# Side-chain preferences at the interface of a minibinder and an alpha/beta fold hydrolase

The target was an alpha/beta fold hydrolase from Alcaligenaceae, or possibly one domain of it: MLRIRPARPAEPTFAFFPHAGATALSIGRLLTALPPQAGVAVADLPRGGGLDDGTPPRQAAAAAQALAQGLAALFEQDARAPRLVLVGNSYGALLAYETAWHLLDTALSPERLVVSGFRAPVLPPADPPLYRLPLPQLRAELSARYGGPHDDGGSAWGGELGAEALRADLQACDTYRHARAGRLPLPIDVLRLTRDTSTPLEDLRAWQSVTDRPLRMADCAAGHFPWAEAPELIARTLVHLTQAT

The starting design was a 93-residue minibinder: DEEKEEIRKFKIADLEDVMNDFEAFIKYFKKEGKDSAANILRKFLKMARKRYEEFEDDDDDDKDKDKKKDKDKDVDDFFKDAQKFFRFLIKKD

Modelled complex:
């Protein structure tokens, strides 16, 4: 975890969990759209390959445990526990969900989980796994399923440098099997990405099965990569969701 | 090679993404009054633009495979340095 900006007193800290293969750089546009009083943190897992000297985790449980420990380290010296909001997109939604479980018995218990672009964690993957494909076929299939974050058709999935991280994140996502007993004792908000056809509405509604609170759903006019495509819309939506509580 | 041209397109897209992400963080650092961090990141952005132009402006005159390998390695080294530098800037603050 990297803390980009501390929250002002009584303001929420948003902890962002981006899509598979992403780096901490992926939140730059969203960061500039968020109000300056809000705290911002972002997932920063080892990426390997040409990106760093670390080994990217290939299991969602291991990644989520490391991210929870990273959050604890960020706030260790803070005088007050943060108002923590976990925000995940795609694979990052699964990571944020699993991270929330690690935080429940701590001062960092999240106020809320906000998810987008991903099926409920209890559901199996709908499509065959991609992480073993040669890189050209892997990227072609990802682009066909999810598109990209740029209007010009640029790649959302990185190049050869990010291939190890992308494969590791996809493997962690595709091999994940839900093993949590019970439901999270916190609200979950689902951002329905109206231009993203990769996740059926029924699969988004199934997020109700993993929380003991009434699910909220908000429509967002964006594709599968909303933080880059519509950063102002996402920032306003996050502010509204956290003010309404 | 069609496969090699496909890989080249992916590296160009990676450079575009990094340039966009650096511009967003430069704007953030300026808004926060962190001019030193913004100026250093601008130097990385300038280096990224130079690599991007060298890759995109390839007329296919470079039939020398060794020169093409050197350009690919230069892009790879740039991405690794950029990631390492970004983590340093954030942790320093």
């Amino acid at each position: 975890m990297l803390r980009i900006r501390p929250a002002r007193p009584a303001e929420p800290t948003f902890a962002f969990f981006p899509h598979a293969g992403a780096t901490a750089l992926s939140i730059g546009r969203l960061l500039t759209a968020l109000p300056p009083q809000a705290g911002v943190a972002v997932a920063d897992l080892p990426r390997g390959g040409g990106l760093d000297d670390g080994t990217p985790p290939r299991q969602a449980a291991a990644a989520a445990q490391a991210l929870a420990q990273g959050l604890a380290a960020l706030f260790e010296q803070d005088a007050r526990a943060p108002r923590l909001v976990l925000v995940g997109n795609s694979y990052g939604a699964l990571l944020a969900y699993e991270t929330a479980w690690h935080l429940l018995d701590t001062a960092l218990s999240p106020e809320r989980l906000v998810v987008s672009g991903f099926r409920a964690p209890v559901l199996p993957p709908a499509d065959p796994p991609l992480y073993r494909l040669p890189l050209p076929q892997l990227r072609a299939e990802l682009s066909a399923r999810y598109g990209g974050p740029h209007d010009d058709g640029g790649s959302a999935w990185g190049g050869e440098l990010g291939a190890e991280a992308l494969r590791a994140d996809l493997q962690a996502c595709d091999t994940y099997r839900h093993a949590r007993a019970g439901r999270l004792p916190l609200p979950i908000d689902v951002l329905r990405l109206t231009r993203d056809t990769s996740t059926p509405l029924e699969d988004l509604r199934a997020w109700q099965s993993v929380t003991d609170r009434p699910l909220r759903m908000a429509d967002c006019a964006a594709g599968h990569f909303p933080w880059a495509e519509a950063p102002e819309l996402i920032a306003r939506t996050l502010v509204h969701l956290t003010q309404a509580t | 090679d069609e496969e090699k041209e496909e890989i080249r397109k992916f590296k160009i897209a990676d450079l575009e993404d990094v340039m966009n992400d650096f511009e967003a963080f430069i704007k953030y650092f300026k808004k926060e009054g962190k001019d030193s961090a913004a100026n250093i990141l601008r130097k990385f952005l300038k280096m990224a633009r130079k690599r991007y132009e060298e890759f995109e402006d390839d007329d296919d005159d470079d039939k020398d495979k060794d020169k093409k390998k050197d350009k690919d390695k230069d892009v790879d080294d740039f991405f690794k340095d950029a990631q390492k530098f970004f983590r340093f800037l954030i942790k320093k603050d």

The binder met the site with helices 1 and 3. Their F22, F25, Y28, F86 and I90 covered a hydrophobic patch formed by the target's L2, I4, A24, L25 and L31. Helix 1 extended toward target R139 and the loop around G159, while helix 3 offered basic side chains to target D44, D52 and D53. All structures and binding effects described here were computed, and none was measured.

## The faces of helices 1 and 3

The first variant, V18A, shortened a helix 1 valine that had no consistent contact with the target. The model suggested that it raised affinity, and it became the best design so far. A18 made no lasting contact either, but binder D21 gained a salt bridge to target R29 as other contacts came and went. Any benefit was presumably indirect, perhaps a change in how the helices settled.

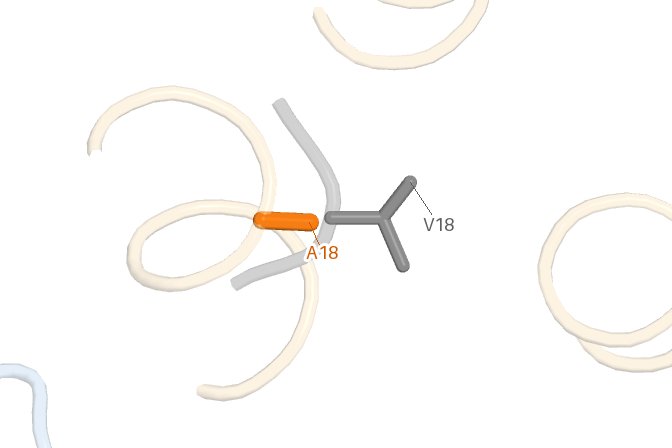
V18A, with no target residue near enough to draw; throughout the close-ups, old side chains are gray, new ones orange and target residues blue. Dashes in these pictures mark polar contacts in a single prediction; the description keeps to bonds found in a majority of the models.

D21I and F79L were then introduced together. D21 had lain against target L25 and S26 and paired with R29, whereas F79 had only grazed target L161. The change was predicted to hurt binding severely, and was dropped. The complex could no longer be placed reliably. Isoleucine cannot pair with arginine, but the damage could not be assigned to either mutation alone.

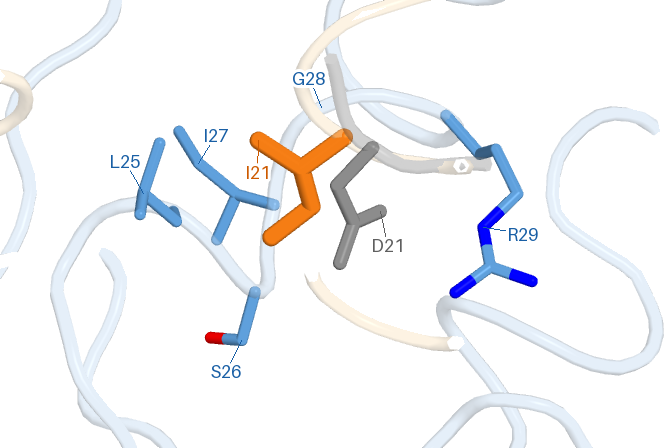
D21I, superimposed on the earlier design's pose, with target L25 to R29.

F79L was next paired with D76E, which lengthened a helix 3 aspartate at the fringe of target G159, E160 and L161. Following these mutations, predicted binding was essentially unaltered, and neither was kept. L79 still brushed L161, while E76 had no steady partner. This tolerance cast suspicion on D21I in the preceding variant, although the D21 salt bridge also disappeared here without evident cost.

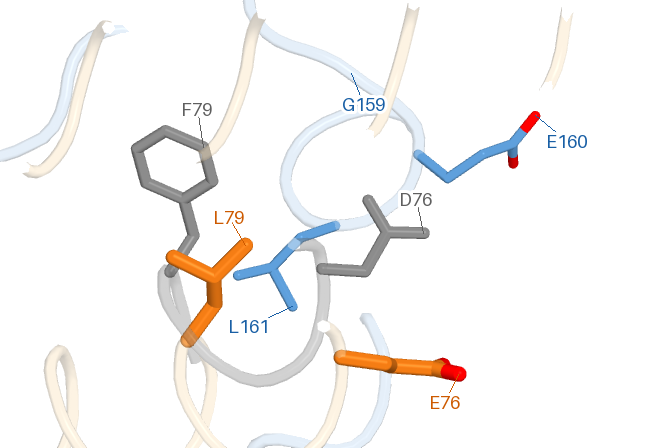
D76E and F79L beside target G159, E160 and L161.

D17G and I90T altered a helix 1 aspartate that skimmed target R29, G154 and S155, and a helix 3 isoleucine resting on target L2 and I4. What the pair produced in the model was weaker binding, so it was discarded. G17 had no regular contact, and T90 kept the isoleucine's partners. Glycine may have loosened the helix, or threonine may have suited its nonpolar neighbours less well.

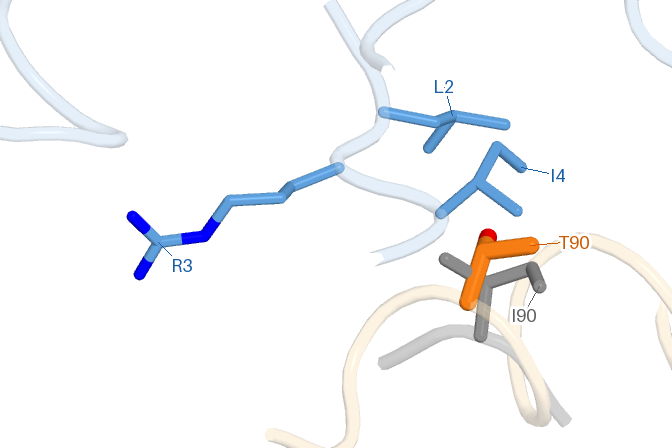
I90T with target L2, R3 and I4.

## The target's N-terminal strand and its surroundings

D93Q replaced the binder's C-terminal residue, a loop aspartate with no stable target contact. There was reason to expect that it made binding stronger, and it was carried forward. Q93 hydrogen-bonded to the backbone of target R3 and I4, while binder F10 reached target D152 and binder D17 reached target H150. Glutamine is longer than aspartate and can donate hydrogen bonds, which probably let it engage the edge of the strand.

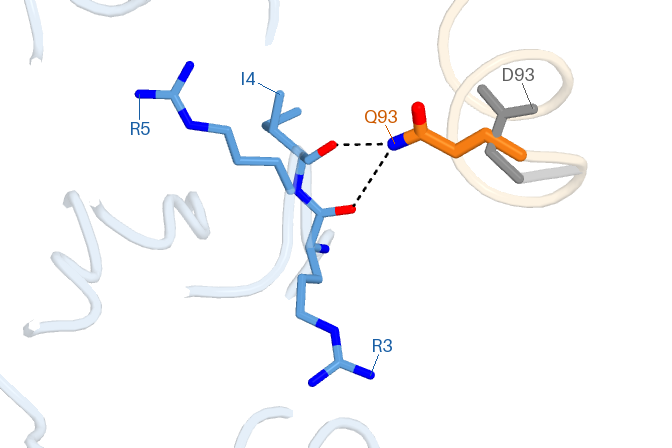
D93Q next to target R3, I4 and R5.

Y28K and F86L removed two aromatic rings. Y28, in helix 1, had contacted target I4, R5 and L31, and F86, in helix 3, had covered target A24 and L25. The model suggested that affinity fell far below that of the best design so far, which was retained. No dependable bound arrangement emerged. A lysine among nonpolar groups and close to R5 was a plausible cause, though F86L might have contributed.

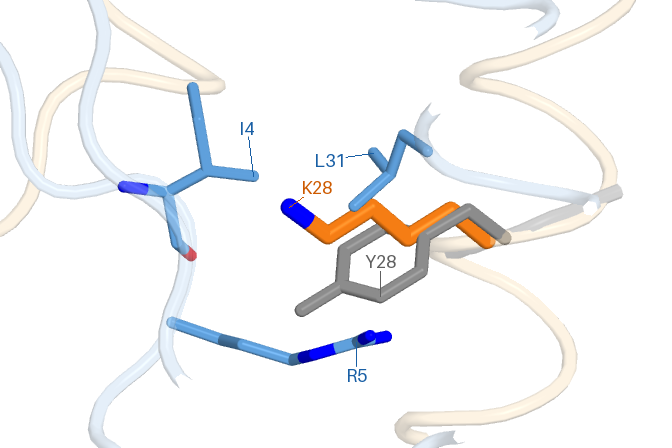
Y28K, overlaid on the earlier design's pose, with target I4, R5 and L31.

Y28I replaced the same tyrosine, together with K11L at a helix 1 lysine that lightly touched target G159. The change was computed to be neutral for binding and was not adopted. I28 left I4 and R5 for target L31 and T32, and L11 met target G158. Position 28 apparently did not require a ring, unless L11 compensated for its loss.

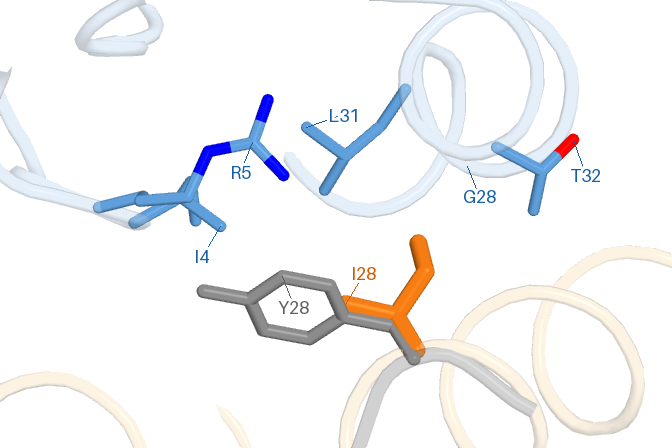
Y28I among target I4, R5, G28, L31 and T32.

## Rim positions on both helices

D76P placed proline in helix 3, where the aspartate had made only glancing contact with target G159 to L161. Following this mutation, predicted binding was greatly reduced, and the variant was rejected. Its position on the target became uncertain. Since glutamate had been tolerated here, the likely cause was proline's rigid backbone and missing amide hydrogen, both of which disrupt helices.

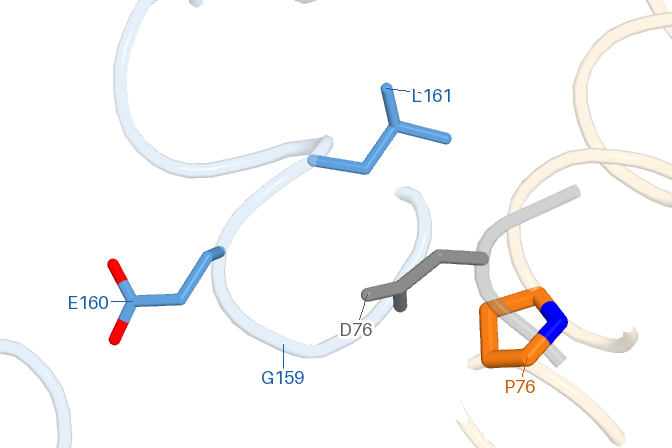
D76P, laid over the earlier design's pose, near target G159, E160 and L161.

Y28H alone exchanged the tyrosine lying against target I4, R5 and L31 for a smaller ring. What it produced was virtually unaltered binding in the model, so tyrosine stayed. H28 retained only L31, while binder A18 and F22 picked up target W157. These gains may have offset the loss, or contact with L31 may have sufficed.

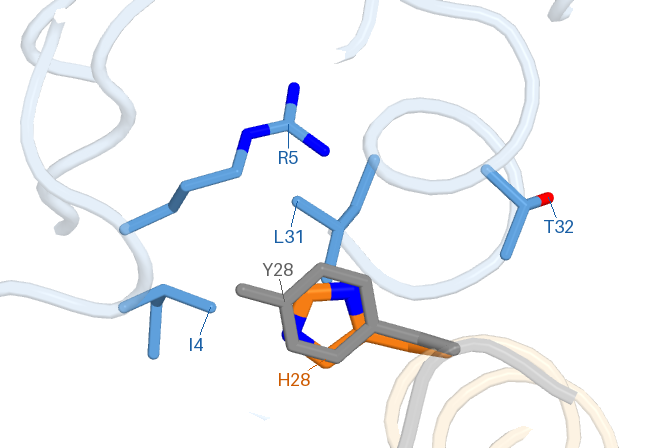
Y28H with target I4, R5, L31 and T32.

A24L enlarged a helix 1 alanine that sat against target G28 and R29. There was reason to expect binding neither stronger nor weaker, and the mutation was set aside. L24 had the same partners as the alanine, suggesting that there was room for extra bulk but little more surface for it to bury.

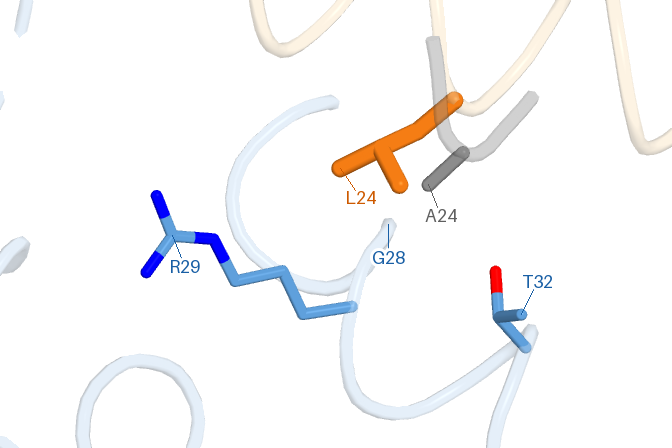
A24L facing target G28, R29 and T32.

## Around target P149 and W157

F10W and D17N both lay in helix 1. F10 had contacted target P136, R139 and D152, and D17 had hydrogen-bonded to target H150 while sitting near the like charge of D152. The model suggested that the pair increased affinity, and both entered the best design so far. W10 lay against target R139, P149 and S155, and N17 hydrogen-bonded to target R29 and S155. Binder D14 also no longer sat close to D152. Relief of repulsion and a broader ring were both plausible explanations, which this variant could not separate.

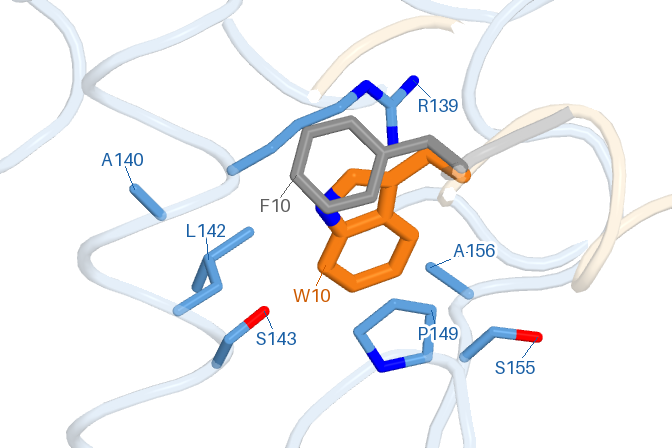
F10W with target residues including R139, L142, P149 and S155.

F79H altered the helix 3 phenylalanine, which by then rested on target W157. The change was predicted to hurt binding and was not retained. H79 still met W157, but the hydrogen bond from binder D14 to the backbone of target G159 was lost. The smaller, more polar ring was probably a poorer partner for tryptophan.

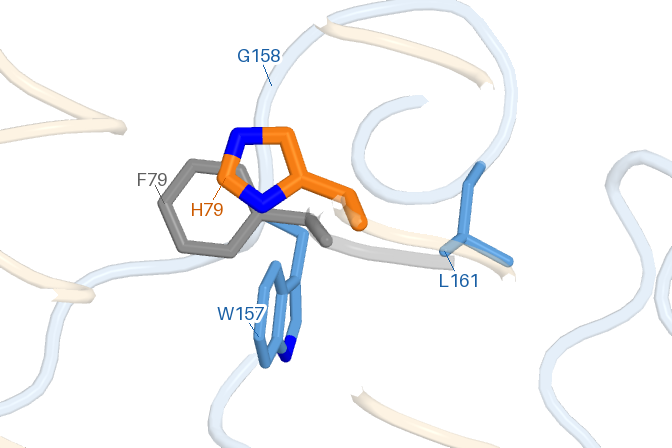
F79H beside target W157, G158 and L161.

K11Y and N20L changed a helix 1 lysine that just reached target E160 and an asparagine lying against target R29. Following these mutations, modelled binding was enhanced, and both were carried forward. Y11 covered target G158 and G159, L20 stayed against R29, and binder K9 gained target P149. Glycines leave backbone exposed for a flat ring, and leucine both favors helices and suits arginine's aliphatic stem, so either mutation could have been responsible.

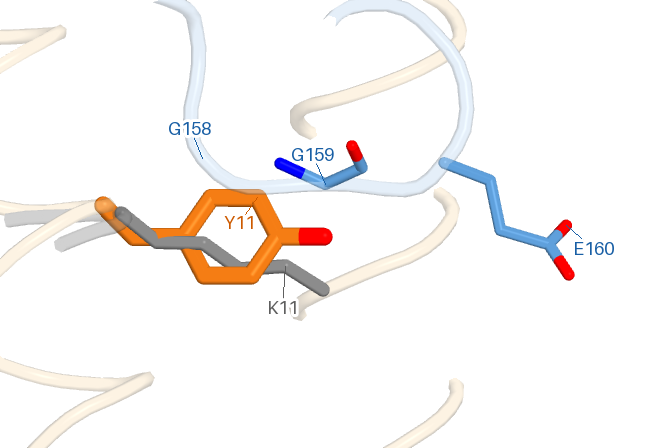
K11Y with target G158, G159 and E160.

W10H reduced the ring that contacted target R139, L142 and P149. What it produced in the calculation was much the same binding, and tryptophan was kept. H10 lost L142 but held the other partners and hydrogen-bonded to the R139 backbone. A polar interaction may thus have substituted for nonpolar surface.

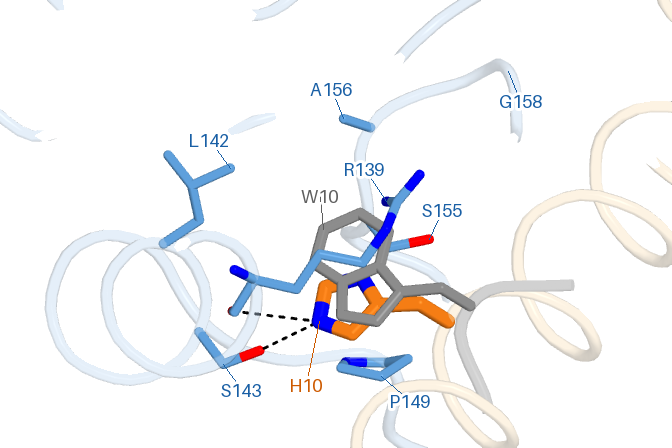
W10H among target residues including R139, L142 and P149.

## Helix 1 and the edges of the hydrophobic patch

A24G was combined with Y28H. The alanine had contacted target G28 and R29, and the tyrosine had met target I4, R5 and L31, with a hydrogen bond to the I4 backbone. There was reason to expect no real change in binding, and neither mutation was adopted. G24 only skirted target G28 and T32, while H28 kept the tyrosine's neighbours without the hydrogen bond. Neither that bond nor the alanine's methyl group seemed essential.

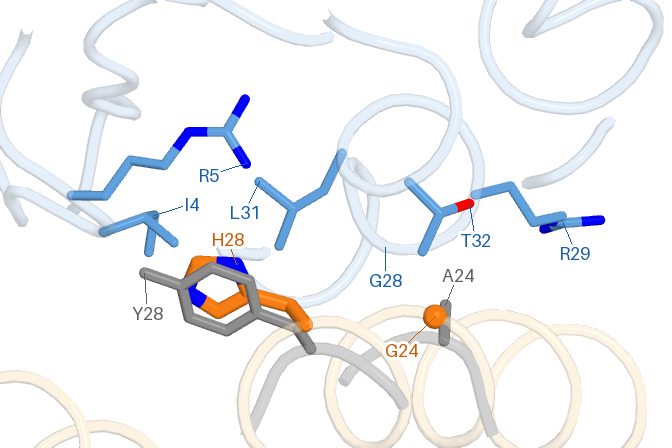
A24G and Y28H with target I4, R5, G28, R29, L31 and T32.

A13G removed a helix 1 methyl group that touched target P149. The model suggested that affinity stayed about where it was, so alanine remained. G13 made only faint contact with P149 and H150, and binder K9 lost P149. These peripheral contacts probably contributed little.

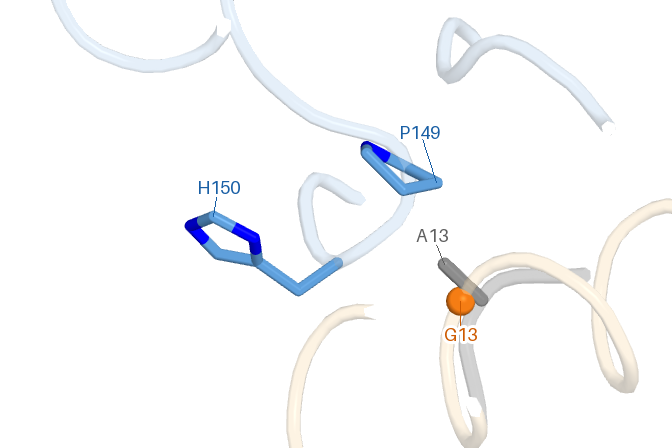
A13G near target P149 and H150.

F86L, now on its own, replaced the ring covering target A24 and L25. The change was predicted to be neutral for binding and was not taken forward. L86 preserved both contacts, so a smaller hydrophobic side chain appeared sufficient. This pointed to Y28K as the likelier problem in the earlier pairing, although the background had since changed.

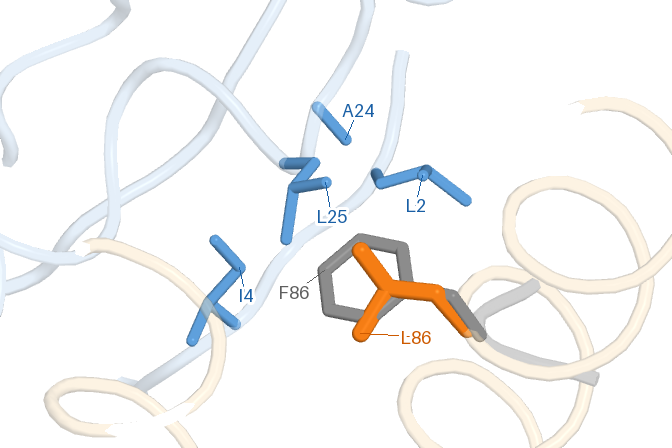
F86L with target L2, I4, A24 and L25.

Y28H and F79L together replaced the tyrosine engaging target I4, R5 and L31 and the phenylalanine on target W157. Following these mutations, predicted binding was sharply reduced, and the pair was discarded. The model could not settle on a bound orientation. Y28H had been tolerated in both earlier appearances, and F79L alongside D76E, before position 79 met W157. The phenylalanine may have become more important since then, or the two losses may have compounded.

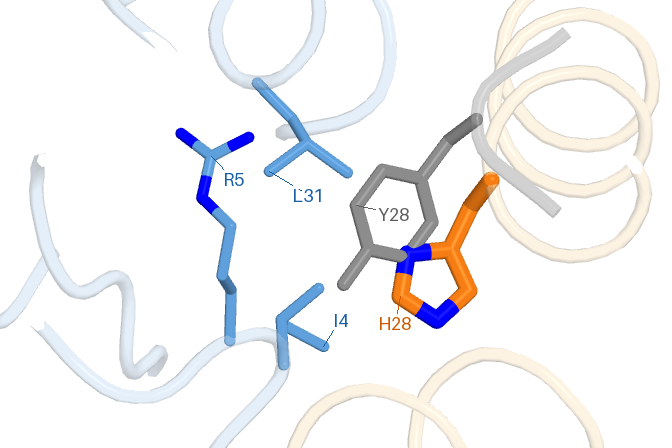
Y28H, aligned to the earlier design's pose, with target I4, R5 and L31.

## The complete interface

The best design overall carried F10W, K11Y, D17N, V18A, N20L and D93Q. It was predicted to bind far better than the starting design, with a confidently modelled interface.

Its sequence was: DEEKEEIRKWYIADLENAMLDFEAFIKYFKKEGKDSAANILRKFLKMARKRYEEFEDDDDDDKDKDKKKDKDKDVDDFFKDAQKFFRFLIKKQ

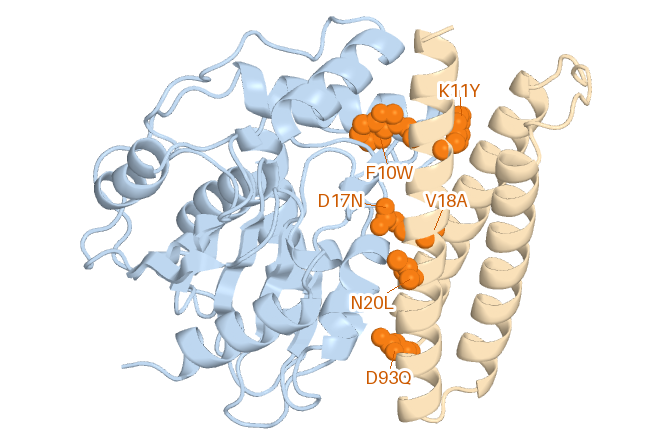
The final complex, with the target pale blue, the binder pale orange and side chains that differ from the start as orange spheres.

The predictions favored a hydrophobic centre, with binder F22, F25, Y28, F86 and I90 covering target L2, I4, A24, L25 and L31. Leucine could serve at position 86, and histidine or isoleucine at 28 in some combinations. Beside this centre, target R29 was met by binder N17, L20 and D21, and target D44 and D53 by binder R87. F22, F25 and R87 were never varied, so their importance was inferred from contacts alone.

At the margins, the model favored glutamine at binder position 93 for the target's strand backbone, phenylalanine at 79 for target W157, and alanine at 18. Tryptophan or histidine suited position 10, by target R139 and P149, and tyrosine at 11 covered target G158 and G159, although the gains at 10, 11, 17 and 20 came only in pairs. Positions 13 and 24 were permissive. The predictions argued against proline at 76 and histidine at 79, and against the pairs D21I with F79L, Y28K with F86L, Y28H with F79L, and D17G with I90T.